The target is ADP-ribosyl cyclase/cyclic ADP-ribose hydrolase from Linum tenue.

Target sequence: MLSIVVLSGGYASSEYCLDELVKIMNCRKENGHRVFPVYYKVSPDDDVADPASSGVYKADLDRHKRRHSYDRVATWIHALRSISHISGWVVTDHT

Starting binder sequence: MTIVNVSGNAILRISLVTFIFTRLSKDKYLLEYKLDGKSVFFPLDKKKDDVHILMVPLDPDDEDDDDGVKKPYDVLVKLQ

All structures and binding effects here are computed predictions, not experimental measurements.

What does L54R/D74N do to the starting binder?

Result: The candidate is predicted to bind much more weakly, with no reliable pose. Originally, the binder's Leu54 pairs its strand backbone with target Ile4 and Val6 and rests against Tyr11 and Glu20, while binder Asp74 hydrogen-bonds to target Tyr16. Arginine may fit poorly at this partly hydrophobic site, but either mutation could be responsible.

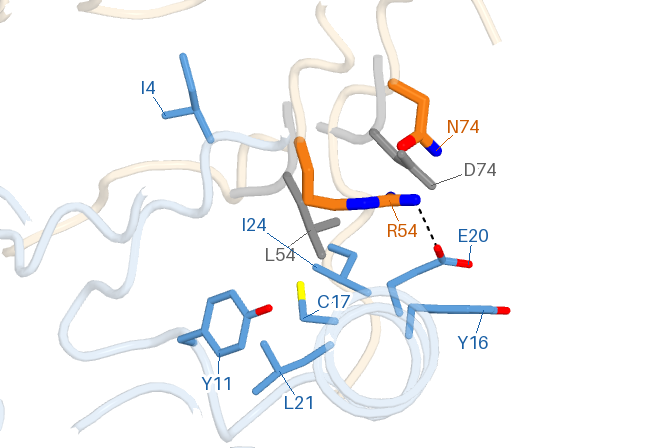
L54R/D74N near target Tyr11, Tyr16 and Glu20, with old side chains gray, new ones orange and target residues blue. Each close-up shows one of several predicted models, with close polar atoms joined by dashes; the text counts only contacts that most of the models share.

How does L31Y/S39A, on two binder strands, compare?

Result: Predicted binding is much weaker, and the pose becomes uncertain. Binder Leu31 only grazes target Leu2 and Ile4, as Ser39 does target Trp89, so these contacts do not explain the loss.

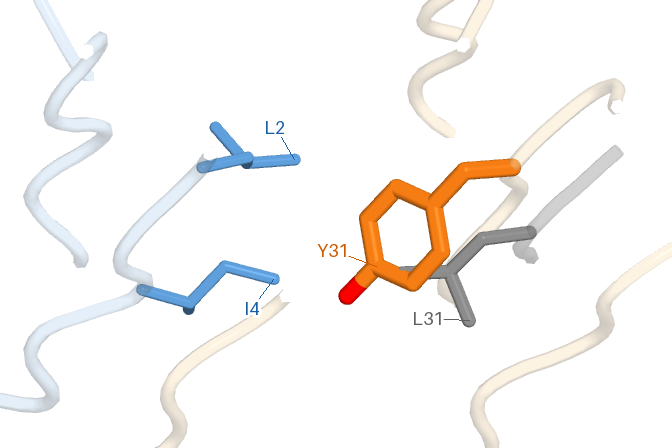
L31Y beside target Leu2 and Ile4.

What happens with H52N/L54R?

Result: This pair is predicted to bind far more weakly and has no dependable pose. Binder His52 shares a strand with Leu54 and forms backbone hydrogen bonds with target Leu2 and Ile4. L54R has now appeared in two weakened candidates, making it a suspect without isolating its effect.

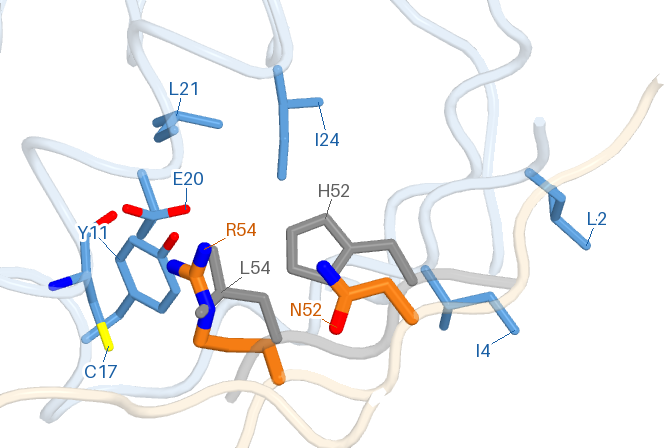
H52N/L54R overlaid on the earlier design's pose, near target Leu2, Ile4, Tyr11 and Glu20.

What about L35I/V40M, on neighbouring binder strands?

Result: The candidate is predicted to bind more tightly and becomes the best design so far. Binder Ile35 keeps leucine's contacts with target Tyr40 and Trp89 and adds Val91. Met40, like valine, lies against target Phe36 and Trp89. Together they may fill this hydrophobic surface better, although binder Asp49 loses a hydrogen bond to the backbone of target Met1.

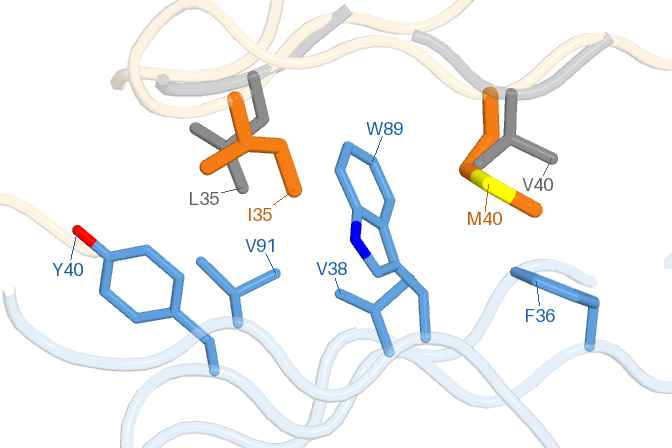
L35I/V40M against target Phe36, Tyr40, Trp89 and Val91.

With those mutations retained, what does L54Y/M55F do?

Result: Much weaker binding is predicted, without a trustworthy pose. Binder Leu54 sits against target Tyr11, Cys17 and Glu20, and Met55 against Val6. Two aromatic rings may be too bulky for this paired strand.

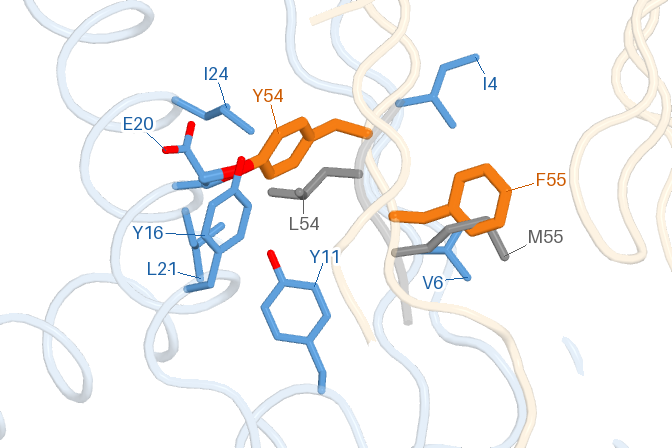
L54Y/M55F near target Val6, Tyr11 and Glu20.

How does I35V/L44F fare?

Result: It is predicted to bind about as tightly as the best design so far and is not kept. Binder Val35, though smaller than isoleucine, still reaches target Tyr40, Trp89 and Val91. Phe44 only brushes target Arg34, so its ring adds little direct contact.

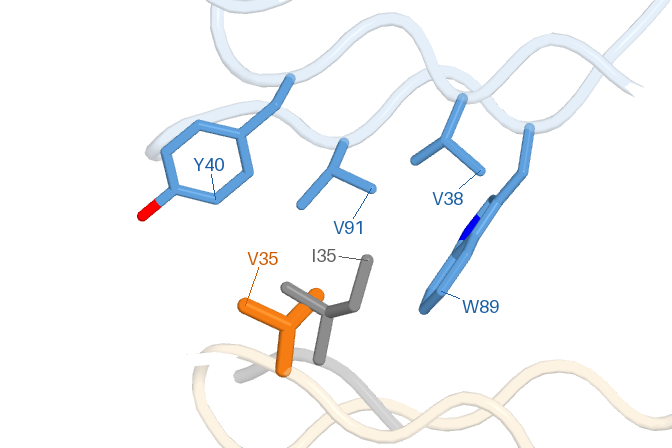
I35V beside target Tyr40, Trp89 and Val91.

What is the effect of L58F, in a binder loop?

Result: The mutant is predicted to bind more weakly. Phe58 retains leucine's contacts with target Val6 and Tyr40 and adds Ser8, while binder Val56 gains a hydrogen bond to Ser8. The extra contacts do not account for the decline; perhaps a rigid ring sits awkwardly here.

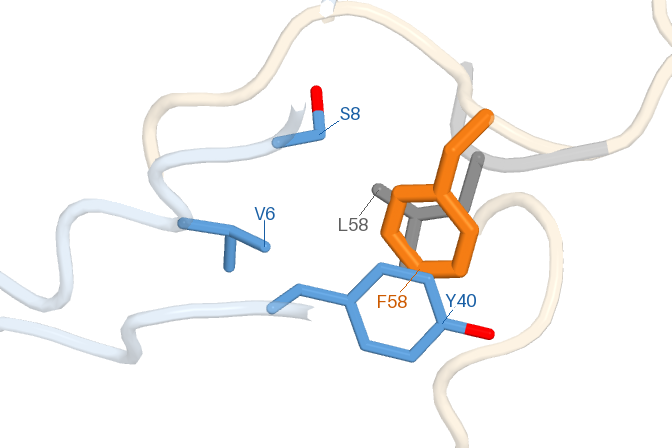
L58F among target Val6, Ser8 and Tyr40.

What does L54D do alone?

Result: The binder is predicted to bind much more weakly, and no convincing pose emerges. Aspartate removes the hydrophobic side chain that lay against target Tyr11 and Cys17 and would put a negative charge near Glu20. Both probably hurt, and this single mutation shows that position 54 itself is sensitive.

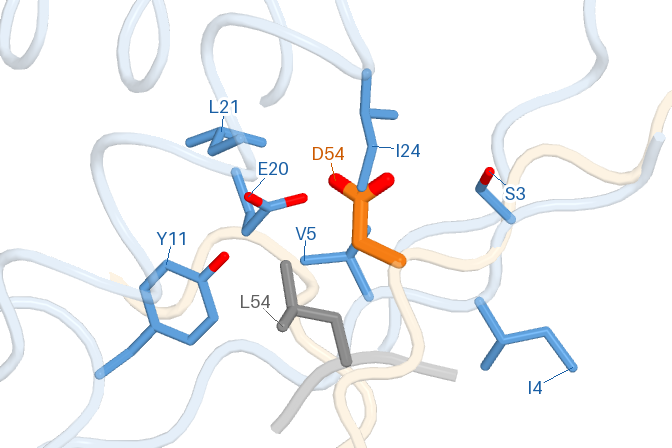
L54D overlaid on the earlier design's pose, near target Tyr11 and Glu20.

And M55L, at the next position along the strand?

Result: Predicted binding is weaker. Binder Leu55 touches target Val6 just as methionine does, so no lost contact explains it. The unbranched, flexible methionine may simply fit better.

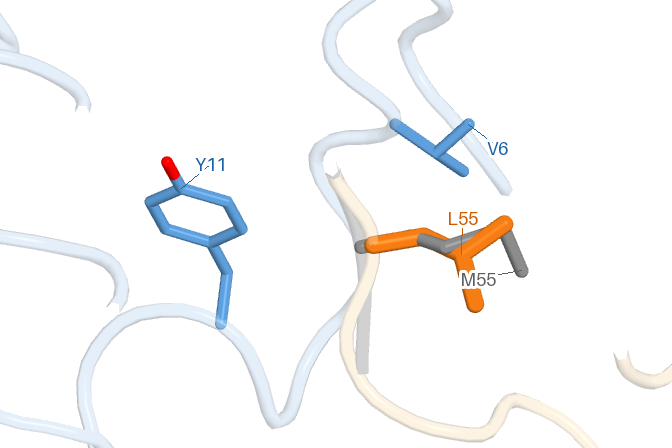
M55L near target Val6 and Tyr11.

What follows from D49W/M55I?

Result: This candidate is predicted to bind more weakly. In a binder loop, Trp49 trades aspartate's salt bridge with target Arg34 for packing against Met1, Leu2 and Arg34, and binder Lys48 loses its backbone hydrogen bond to Met1. Ile55 still meets target Val6. The lost polar interactions, the branching at 55, or both may be responsible.

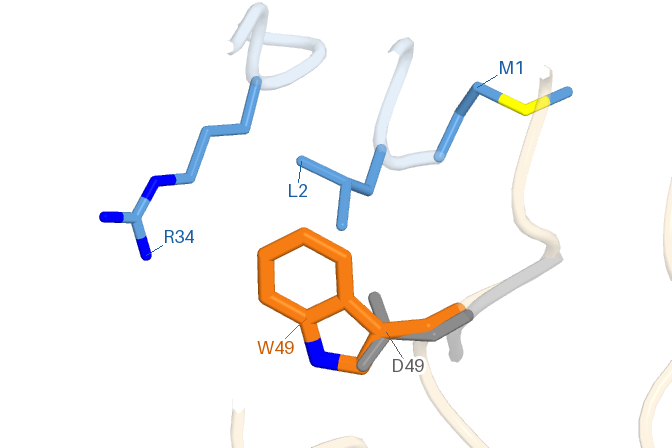
D49W beside target Met1, Leu2 and Arg34.

How does D50N/M55F compare?

Result: The prediction is for much weaker binding. Binder Asn50, in a loop, preserves aspartate's contact with target Met1 and backbone bond to Leu2, and Phe55 still touches Val6. The contacts offer no explanation, though every replacement of Met55 has accompanied a loss.

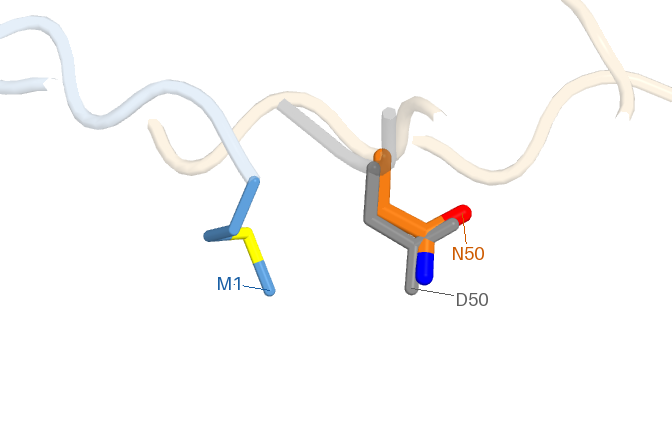
D50N next to target Met1.

What happens with L54F/G68H?

Result: The pair is predicted to bind far more weakly. Binder Phe54 keeps leucine's contacts and adds target Tyr16, but binder Val56 loses its packing on Gly10 and Asp74 its packing on Tyr16. The ring may be displacing its neighbours. His68, replacing a peripheral loop glycine, makes no lasting target contact.

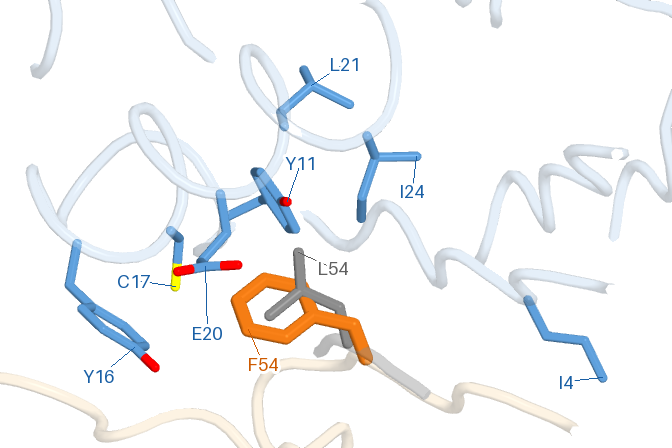
L54F among target Tyr11, Tyr16, Cys17 and Glu20.

What does Y33F/L58M do?

Result: It is predicted to bind more tightly and takes over as the best design so far. On a binder strand, Phe33 sheds tyrosine's hydroxyl, keeps target Ile4, Val38 and Trp89, and exchanges Phe36 for Val6. Met58 adds target Ser8 to Val6 and Tyr40, and binder Lys38 gains a hydrogen bond to the backbone of target Thr92. A less polar residue at 33 and a flexible one at 58 may both help, but their contributions cannot be separated.

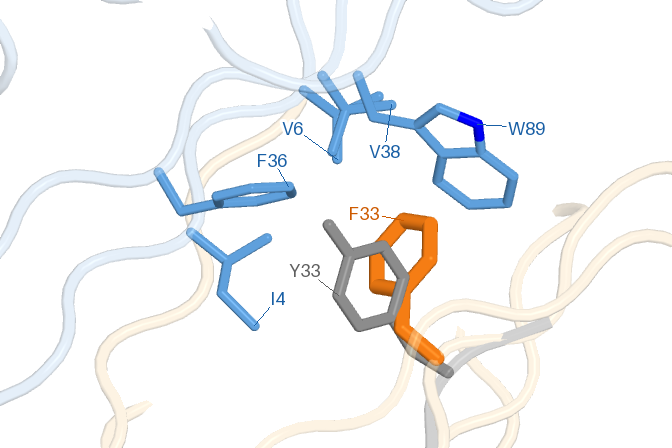
Y33F against target Ile4, Val6, Phe36, Val38 and Trp89.

On this new background, what does P43D/D49E change?

Result: Predicted binding is essentially unchanged, and the pair is dropped. Binder Glu49 preserves the salt bridge to target Arg34 and also touches Met1, suggesting that either acidic residue serves. Asp43, like proline, hardly reaches Arg34.

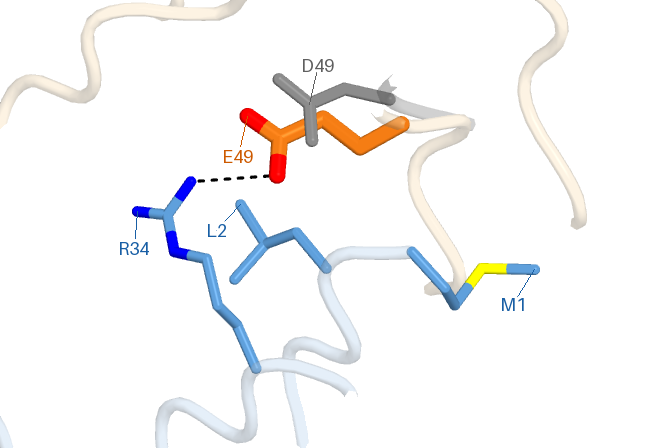
D49E near target Met1 and Arg34.

How does L44M/L54F fare?

Result: The candidate is predicted to bind much more weakly. Binder Met44 now rests on target Leu2, and Phe54 retains leucine's contacts, but binder Asp74 again loses its packing on target Tyr16. That recurrence is consistent with crowding by the ring, although L54F is never tested alone.

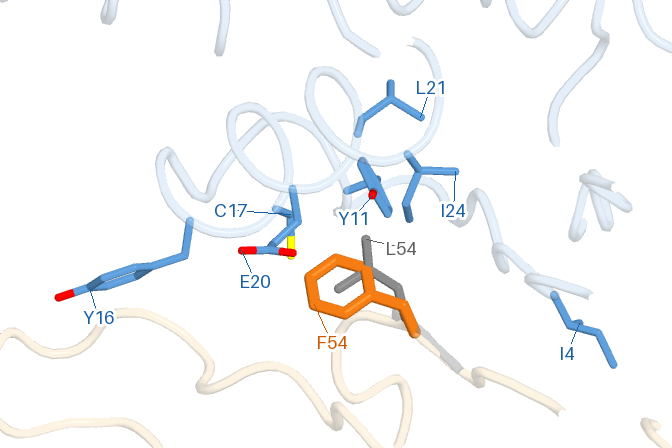
L54F near target Tyr11, Tyr16, Cys17 and Glu20.

What is the effect of H52R?

Result: It is predicted to bind about equally well, so histidine stays. Binder Arg52 keeps the backbone bonds to target Leu2 and Ile4 and the contacts with Ser3 and Ile24, and adds a salt bridge to Glu20. The cost of taking those charges out of water may offset their attraction.

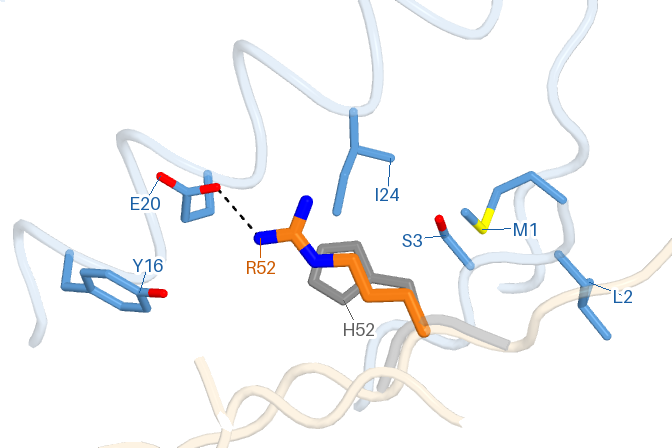
H52R near target Ser3, Glu20 and Ile24.

What about F33M?

Result: This mutant is predicted to bind more tightly, making it the best design so far. Binder Met33 keeps target Ile4, Val38 and Trp89 and swaps Val6 for Phe36. The gain comes even though binder Asp36 and Lys38 lose hydrogen bonds to target Tyr40 and Thr92, respectively. A flexible hydrophobic chain may follow this surface more closely than a ring.

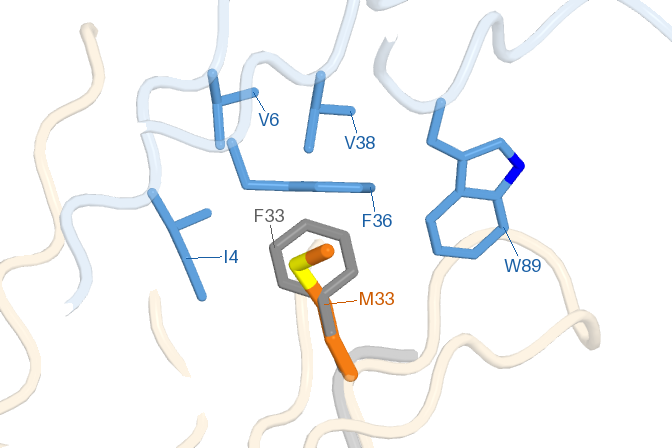
F33M among target Ile4, Val6, Phe36, Val38 and Trp89.

With Met33 in place, what does M58I do?

Result: Predicted binding barely moves, and methionine is retained. Binder Ile58 keeps target Tyr40 but loses Val6 and Ser8, suggesting that those two contacts are dispensable at this position.

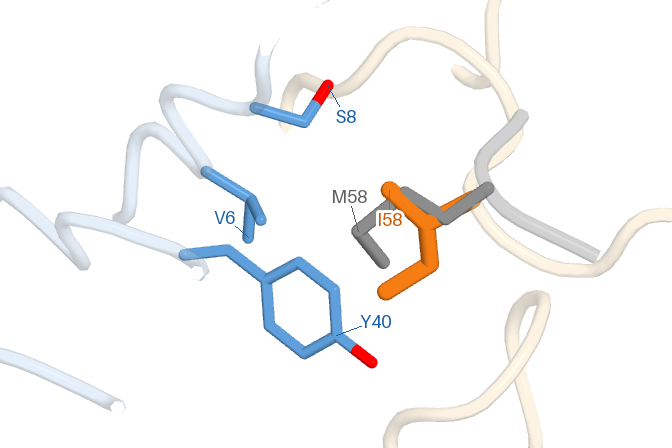
M58I near target Val6, Ser8 and Tyr40.

What happens with H52D?

Result: The candidate is predicted to bind about as tightly as before and is not adopted. Binder Asp52 loses target Ile24 but retains Ser3 and the backbone bonds to Leu2 and Ile4. Since histidine, arginine and aspartate perform alike, the backbone probably matters most here.

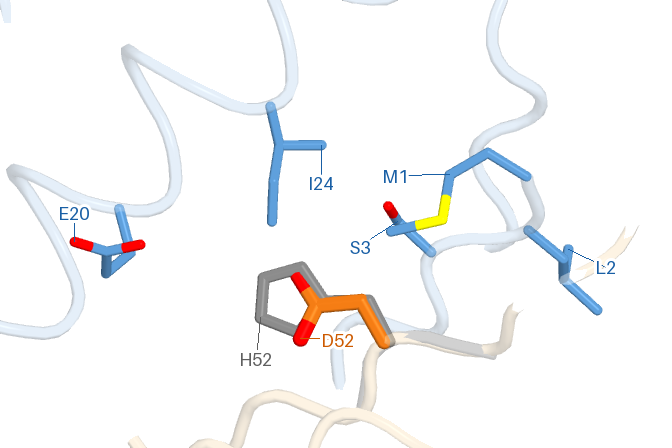
H52D near target Leu2, Ser3, Glu20 and Ile24.

The best design overall carries Y33M/L35I/V40M/L58M. It is predicted to bind much more tightly than the starting binder, with a confidently modelled interface.

Final sequence: MTIVNVSGNAILRISLVTFIFTRLSKDKYLLEMKIDGKSMFFPLDKKKDDVHILMVPMDPDDEDDDDGVKKPYDVLVKLQ

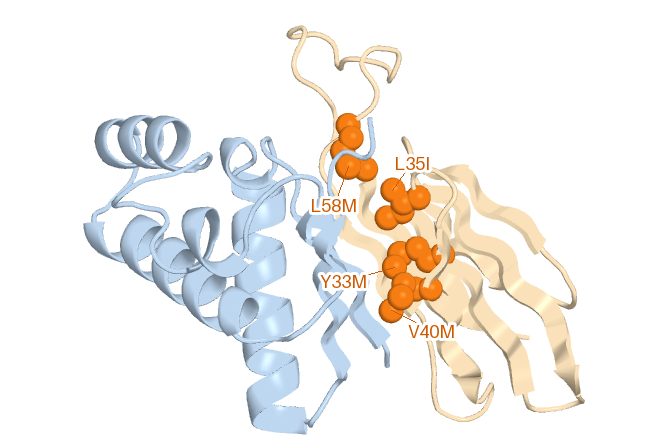
The final complex, with the target pale blue, the binder pale orange and side chains that differ from the start as orange spheres.

For this target, the predictions favor a binder that pairs backbone to backbone with target Met1, Leu2, Ile4 and Val6, using binder positions 48, 50, 52 and 54. Position 52 tolerates either charge. Position 54 is best left as leucine, against target Tyr11, Cys17 and Glu20, and position 55 as methionine, against Val6. An acidic residue at 49 suits target Arg34.

The predictions also favor nonaromatic hydrophobic side chains over the target surface formed by Ile4, Phe36, Val38, Tyr40, Trp89 and Val91: methionine at binder positions 33 and 40, isoleucine or perhaps valine at 35, and methionine or isoleucine at 58. They argue against charges or rings at 54, branched or aromatic replacements at 55, and phenylalanine at 58, though several of these were tested only in pairs. An added contact or salt bridge does not by itself mean tighter predicted binding.